A tryptophan sits in a loop of the target, a bacterial DUF192 domain-containing protein, with a lysine, an arginine and a proline nearby. A 68-residue minibinder is modelled against this surface, which it meets with three strands, a helix, two loops and its C-terminal tail.

Target sequence: MKHLPLLLLPLLAACSPTAPKAEKSSTPATQQAALLPLAIHTAKGTHRFAVETAVTERQQEQGLMFRKAIAADGGMLFPMNPPRTASFWMKNTLIPLDMLFIRTDGSIAFIAANTQPYSREPVSAGVPVTAVLELRGGRAAELGIAEGDRVSWGKCADPAGKSRPGLDFCPPQAR

Starting binder: GELPLIVGDSDDDFDLDKFKKDFGVEDAKVKTIKRKDENGKERNLTILHLKDVDDETQERILDKYAIQ

Predicted starting complex, target first:
Amino acid sequence: MKHLPLLLLPLLAACSPTAPKAEKSSTPATQQAALLPLAIHTAKGTHRFAVETAVTERQQEQGLMFRKAIAADGGMLFPMNPPRTASFWMKNTLIPLDMLFIRTDGSIAFIAANTQPYSREPVSAGVPVTAVLELRGGRAAELGIAEGDRVSWGKCADPAGKSRPGLDFCPPQAR
Amino acid sequence: GELPLIVGDSDDDFDLDKFKKDFGVEDAKVKTIKRKDENGKERNLTILHLKDVDDETQERILDKYAIQ
Repeated sequence: MKHLPLLLLPLLAACSPTAPKAEKSSTPATQQAALLPLAIHTAKGTHRFAVETAVTERQQEQGLMFRKAIAADGGMLFPMNPPRTASFWMKNTLIPLDMLFIRTDGSIAFIAANTQPYSREPVSAGVPVTAVLELRGGRAAELGIAEGDRVSWGKCADPAGKSRPGLDFCPPQAR
Repeated sequence: GELPLIVGDSDDDFDLDKFKKDFGVEDAKVKTIKRKDENGKERNLTILHLKDVDDETQERILDKYAIQ
């Protein structure tokens, strides 16, 4: 009675058939946030920014919470549609911010400079605004941005850029 | 301490009784300032002043009426 010894060594199927492209980027949406061109016209000249936008209620609730840094030419714009008197605060905000409250004519009504991280103190201009711009704390002072300076964004700040519907702001020219 | 907060800027009145009920606060006062916007339209600016509100309740109020 003879049985065949079956000696078969398993070759390593080294080949990796595997990598289905299932990892097609697990983080789709967040990096698609298009930055909005924005210009601030001051006595010292025009300063240009590329800012994030918080247009939805959820985006405005999130704001700049938990950010560890903001680029010198970055920030976040919070449009108010319709314009209104608004209160802001520093919920879960780790770094100082400059808050620039912008009137419907494009002038800066109020600058709350170097707001305190985590502060529960509400901040307001006390007048209706069309938007609030948050910059890195101290940035307004670095550039000589003052109340009364004029702001524009979108195609009015960068005519060569792509249009973002509802995100163009062309106030009467101030200088 | 007291907490001055903008809770309205419209032609409507602020419902203080509902606010007190929703947040369980008794010492809430409003001040209404009539003023004109840039088009000359009158608006009611409603400022809420709070007193002796614990931190958790204060955060809930700010979450509703303030923007990040």

All structures and binding outcomes here come from computation, not measurement. Each round makes one mutation in the parent, the best binder so far, and the parent stays the same unless a mutation is explicitly kept. Mutated positions always belong to the binder.

## Round 1: P4->K

P4->K is predicted to improve binding greatly. Proline and lysine alike only graze the target's P122 from the first strand, so their direct contacts don't explain the gain. Removing proline may let the strand settle better, and elsewhere the binder's A66 now rests against the target's F88. K4 is kept.

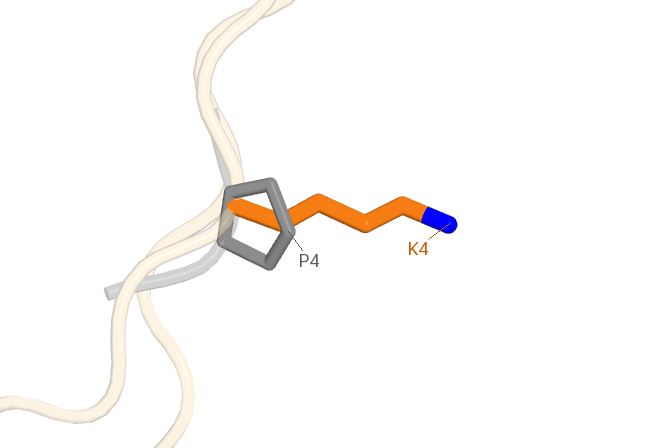
P4->K, with the old side chain gray and the new one orange; target residues, blue in close-ups, are too distant to be drawn here. In every panel, a dashed line is a polar contact in that particular model; a bond that most other predictions lack is treated as absent in the text.

## Round 2: E38->H

With E38->H, predicted affinity decreases sharply. The parent's loop glutamate lies against the target's R103 and hydrogen-bonds to T104, despite the negative D105 close by. The variant cannot be placed reliably, so the loss of those contacts is only a possible explanation.

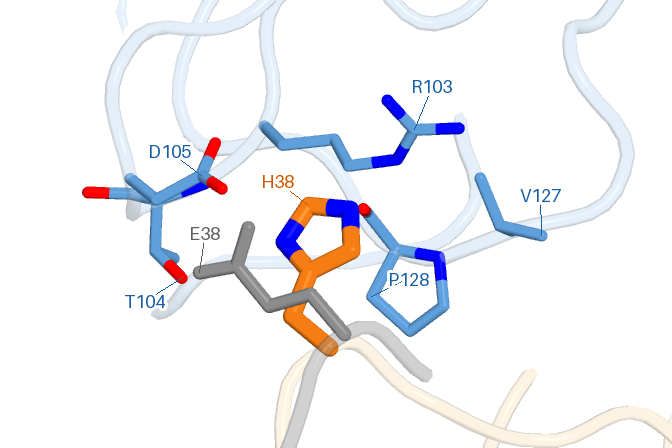
E38->H, laid onto the parent's pose, with target residues R103, T104 and D105.

## Round 3: R35->H

The predicted effect of R35->H is negative. From the second strand, arginine brushes the target's G126 and V127, whereas histidine brushes P128. The longer side chain may suit this loop better, though such light contacts offer little evidence.

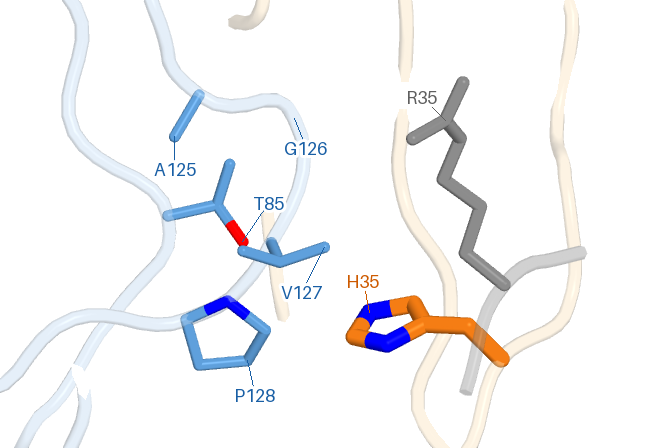
R35->H beside target residues G126, V127 and P128.

## Round 4: D55->K

D55->K leaves predicted binding essentially unchanged. The aspartate, in the second helix, forms a salt bridge with the target's R120. Lysine still touches R120 but brings a like charge to it, and the binder's E59 loses its own bridge to that arginine. A new hydrogen bond from the binder's Q58 to R120 may compensate, or these bridges may contribute little.

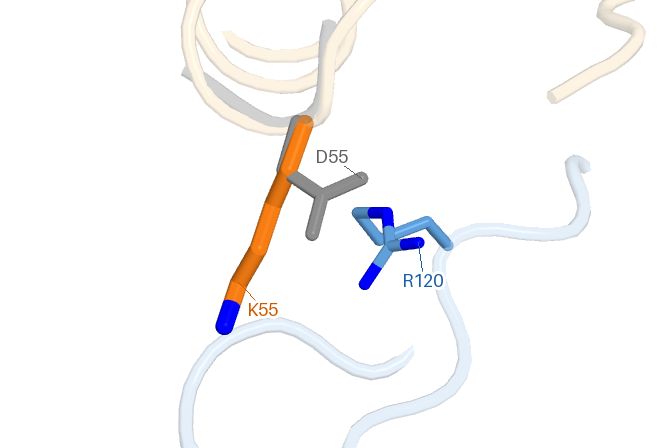
D55->K with the target's R120.

## Round 5: D63->G

Predicted binding is reduced by D63->G. A salt bridge from the second helix to the target's K91 gives way to a faint contact with its W89. The missing charge is a plausible cause, although glycine also tends to destabilize helices.

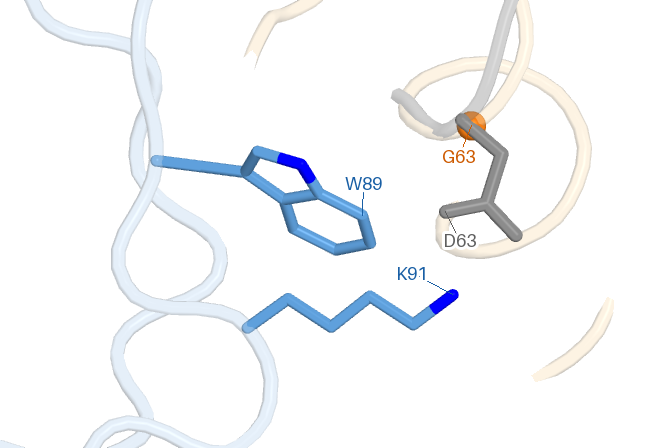
D63->G near target residues W89 and K91.

## Round 6: R43->F

Predicted affinity increases with R43->F. In the third strand, arginine rests on the target's P128, while phenylalanine covers both V127 and P128. An aromatic ring probably suits this small nonpolar patch better than a flexible, charged side chain. F43 joins K4 in the parent.

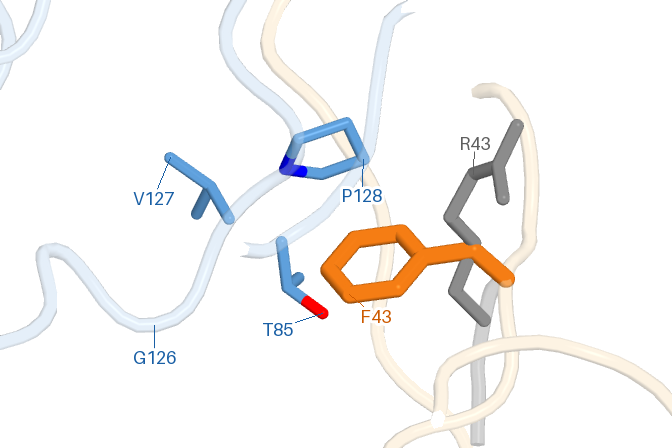
R43->F with target residues T85, G126, V127 and P128.

## Round 7: I67->Q

I67->Q is predicted to impair binding severely. This tail isoleucine nestles among the target's Q60, F78, M80 and F88, while its backbone hydrogen-bonds to S87 and W89. Glutamine keeps those backbone bonds but, of the four packing partners, retains only F88. A polar amide appears to be a poor fit for this largely hydrophobic pocket.

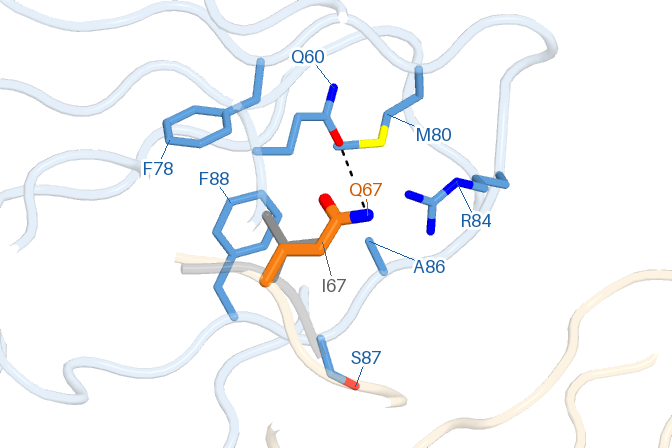
I67->Q among target residues Q60, F78, M80 and F88.

## Round 8: E59->R

The charge reversal E59->R has a strongly negative predicted effect. From the second helix, glutamate contacts the target's W89 and forms a salt bridge with R120; arginine keeps only the W89 contact. That bridge also disappears in round 4 at no clear cost, so its loss is unlikely to be the whole reason. Losing the packing against R120, or adding a bulky cation to a positive region, may matter more.

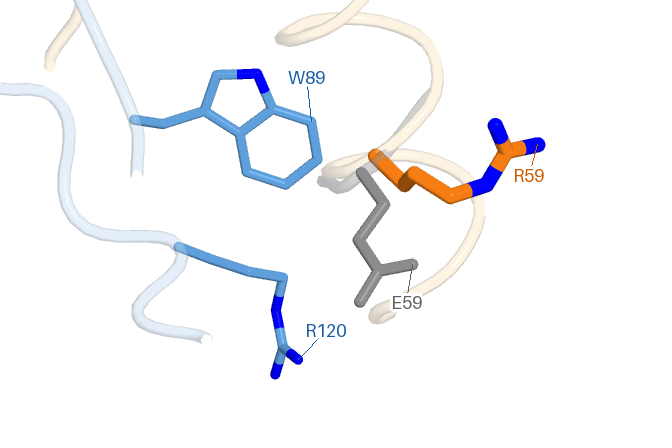
E59->R alongside the target's W89 and R120.

## Round 9: D63->A

D63->A is predicted to impair binding. Like glycine, alanine gives up the salt bridge to the target's K91 and only skims W89. Alanine is comfortable in helices, however, so the two results together suggest that the lost charge pair is the main problem.

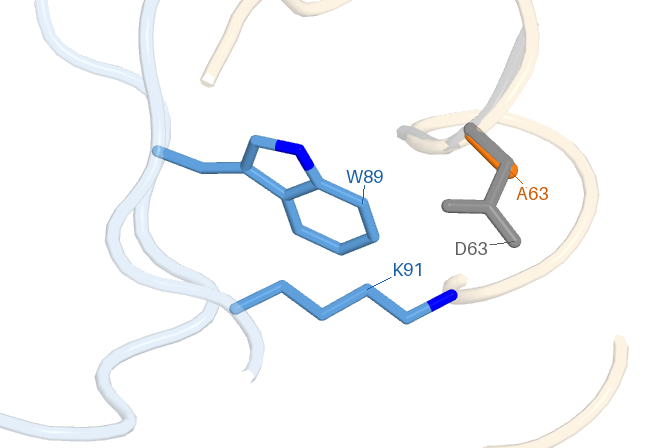
D63->A with target residues W89 and K91.

## Round 10: L5->K

Predicted binding is greatly reduced with L5->K. The first-strand leucine sits against the target's P122, which lysine hardly reaches, and the binder's L3 loses its hold there too. New contacts form, including a salt bridge from the binder's K4 to the target's E121. The strand seems to shift into an arrangement that cannot make up for the original hydrophobic packing.

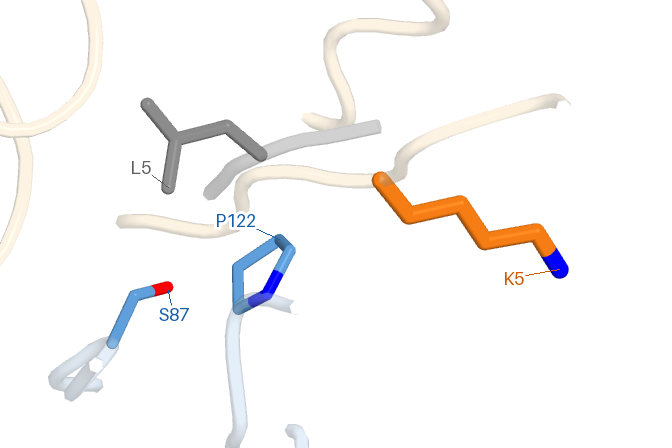
L5->K near the target's S87 and P122.

## Round 11: F43->N

With F43->N, predicted affinity decreases. Asparagine still meets the target's P128 but lets go of V127, leaving the same partner that arginine has in this position. Both polar residues fare worse than phenylalanine, which supports the idea that this patch favors a broad nonpolar face.

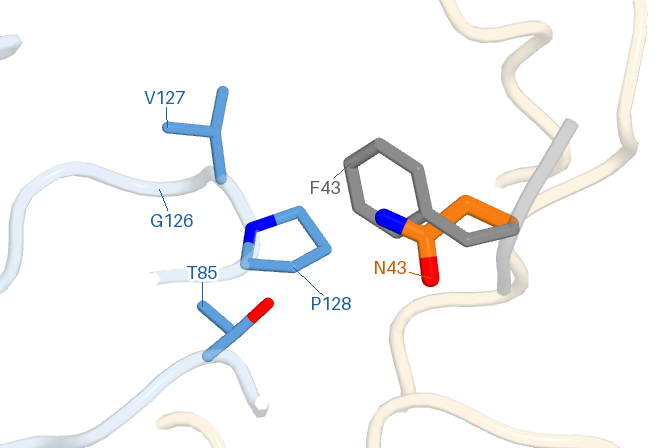
F43->N beside target residues V127 and P128.

## Round 12: D9->P

For D9->P, the predicted effect is negative. The loop aspartate lies along the target's R84 and T85, hydrogen-bonding to both the backbone and the side chain of T85. Proline has no polar side-chain group and makes only glancing contact with T85, so the lost bonds are the likely cause.

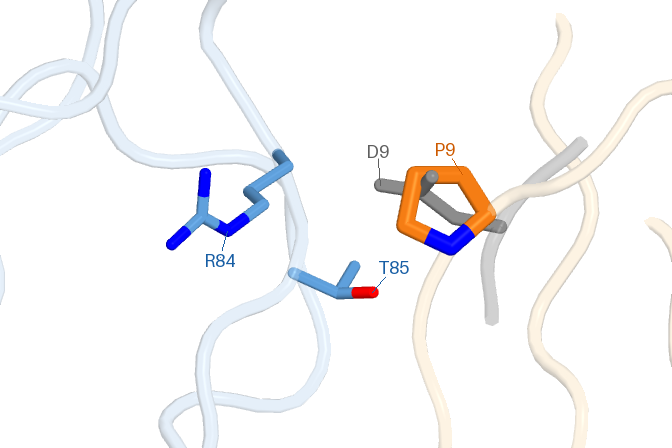
D9->P with the target's R84 and T85.

## Round 13: I67->A

I67->A brings a large decrease in predicted affinity. The variant has no dependable modelled position, so its contacts are unknown. A methyl group is presumably too small to fill the space among the target's F78, M80 and F88. Read alongside glutamine, this suggests that the pocket needs both bulk and hydrophobicity.

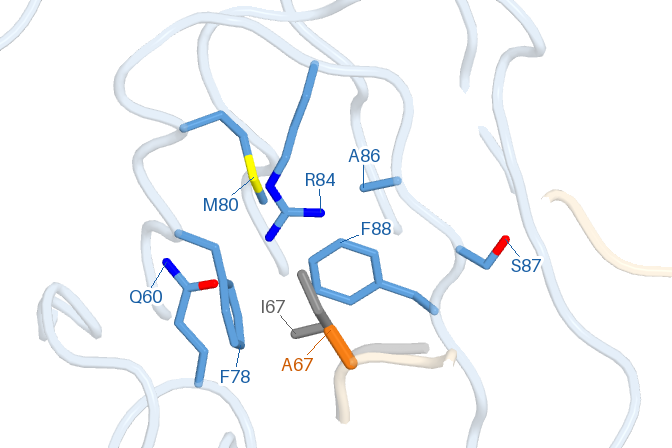
I67->A with target residues Q60, F78, M80 and F88.

## Round 14: K4->Y

K4->Y is predicted to impair binding substantially. Tyrosine, like lysine and proline, scarcely touches the target's P122. The binder's I6 loses a backbone hydrogen bond to the target's S87, but that also happens with several unrelated mutations. The contacts leave the preference for lysine unexplained, and merely removing proline is evidently not enough.

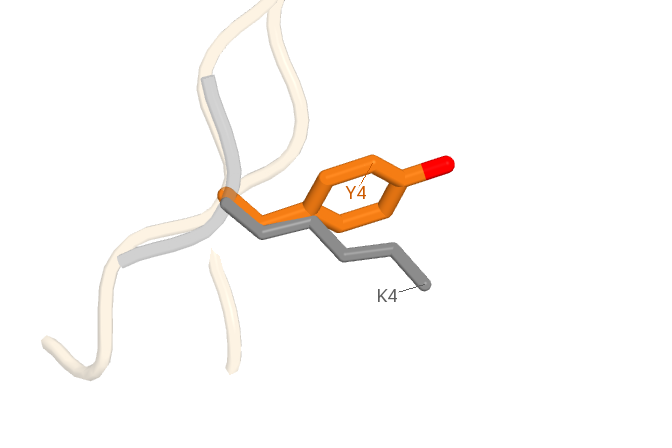
K4->Y, with no target residue near enough to be drawn.

## Round 15: L62->G

The predicted effect of L62->G is strongly negative. Leucine extends from the second helix to the target's W89, R120 and P122, while glycine leaves just a trace of contact with W89. The mutation probably opens a gap in the interface and may loosen the helix as well. A new salt bridge from the binder's E59 to the target's K91 does not offset the change.

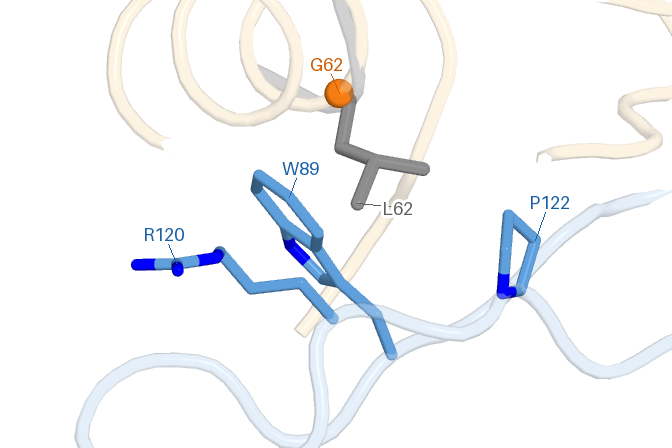
L62->G among the target's W89, R120 and P122.

## Round 16: Q68->F

Predicted affinity decreases steeply with Q68->F. The terminal glutamine lies against the target's E61, M65 and K91 and shares a backbone hydrogen bond with Q60. Phenylalanine keeps that packing and adds the target's W89, but the hydrogen bond is gone. Accommodating the ring may pull the tail's backbone out of place.

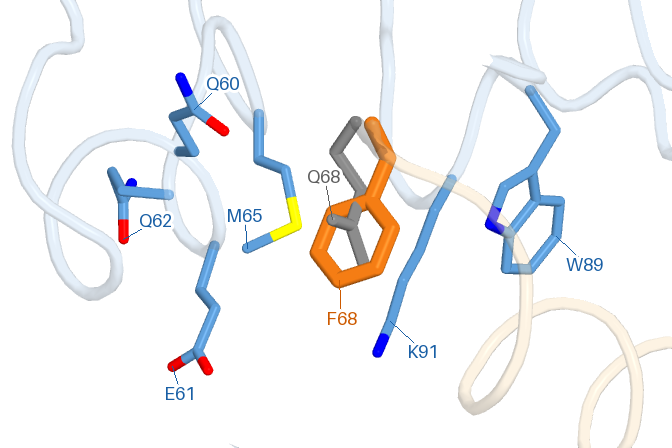
Q68->F with target residues Q60, E61, M65, W89 and K91.

## Round 17: D55->I

After D55->I, predicted binding is about the same. Isoleucine still leans on the target's R120, although the salt bridges to it from binder positions 55 and 59 are both lost. With acidic, basic and nonpolar residues faring alike, charge at position 55 seems to matter little.

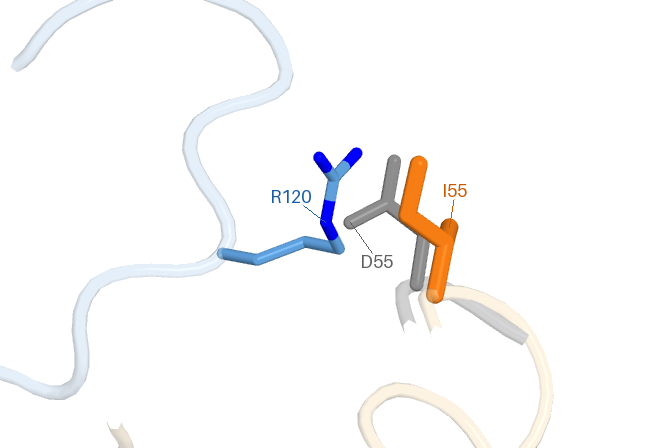
D55->I beside the target's R120.

## What the target wants

The best design of the series carries P4->K/R43->F, and its predicted binding is much improved over the start, with a confidently modelled interface.

Final binder: GELKLIVGDSDDDFDLDKFKKDFGVEDAKVKTIKRKDENGKEFNLTILHLKDVDDETQERILDKYAIQ

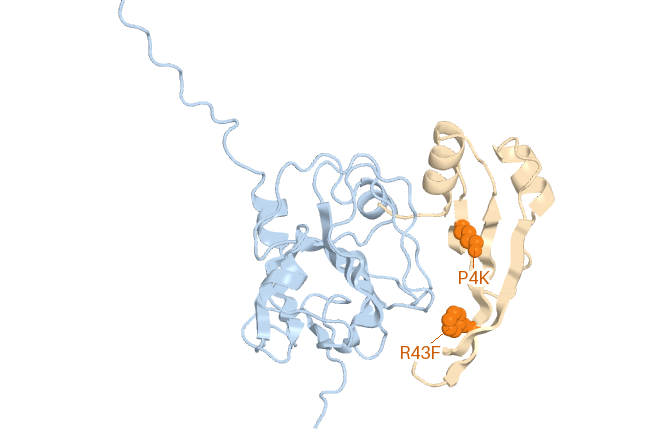
The whole final complex, with the target pale blue, the binder pale orange and the side chains changed by P4->K/R43->F as orange spheres.

The predictions favor substantial hydrophobic side chains at four binder positions: I67 in the pocket lined by the target's F78, M80 and F88, L62 against its W89, R120 and P122, L5 on its P122, and F43 across its V127 and P128.

Around these, they favor acidic binder residues: D9 for the target's T85, E38 for its R103 and T104, E59 beside its W89 and R120, and D63 for its K91. The binder's Q68 does better than an aromatic ring, and its K4 and R35 are preferred for reasons the contacts leave unclear. Position 55 tolerates both replacements tried.

The changes to avoid, by these predictions, are shrinking the hydrophobic anchors or making them polar, removing or reversing the acidic groups at 9, 38, 59 and 63, and adding bulk to the tail at the expense of its backbone hydrogen bonding.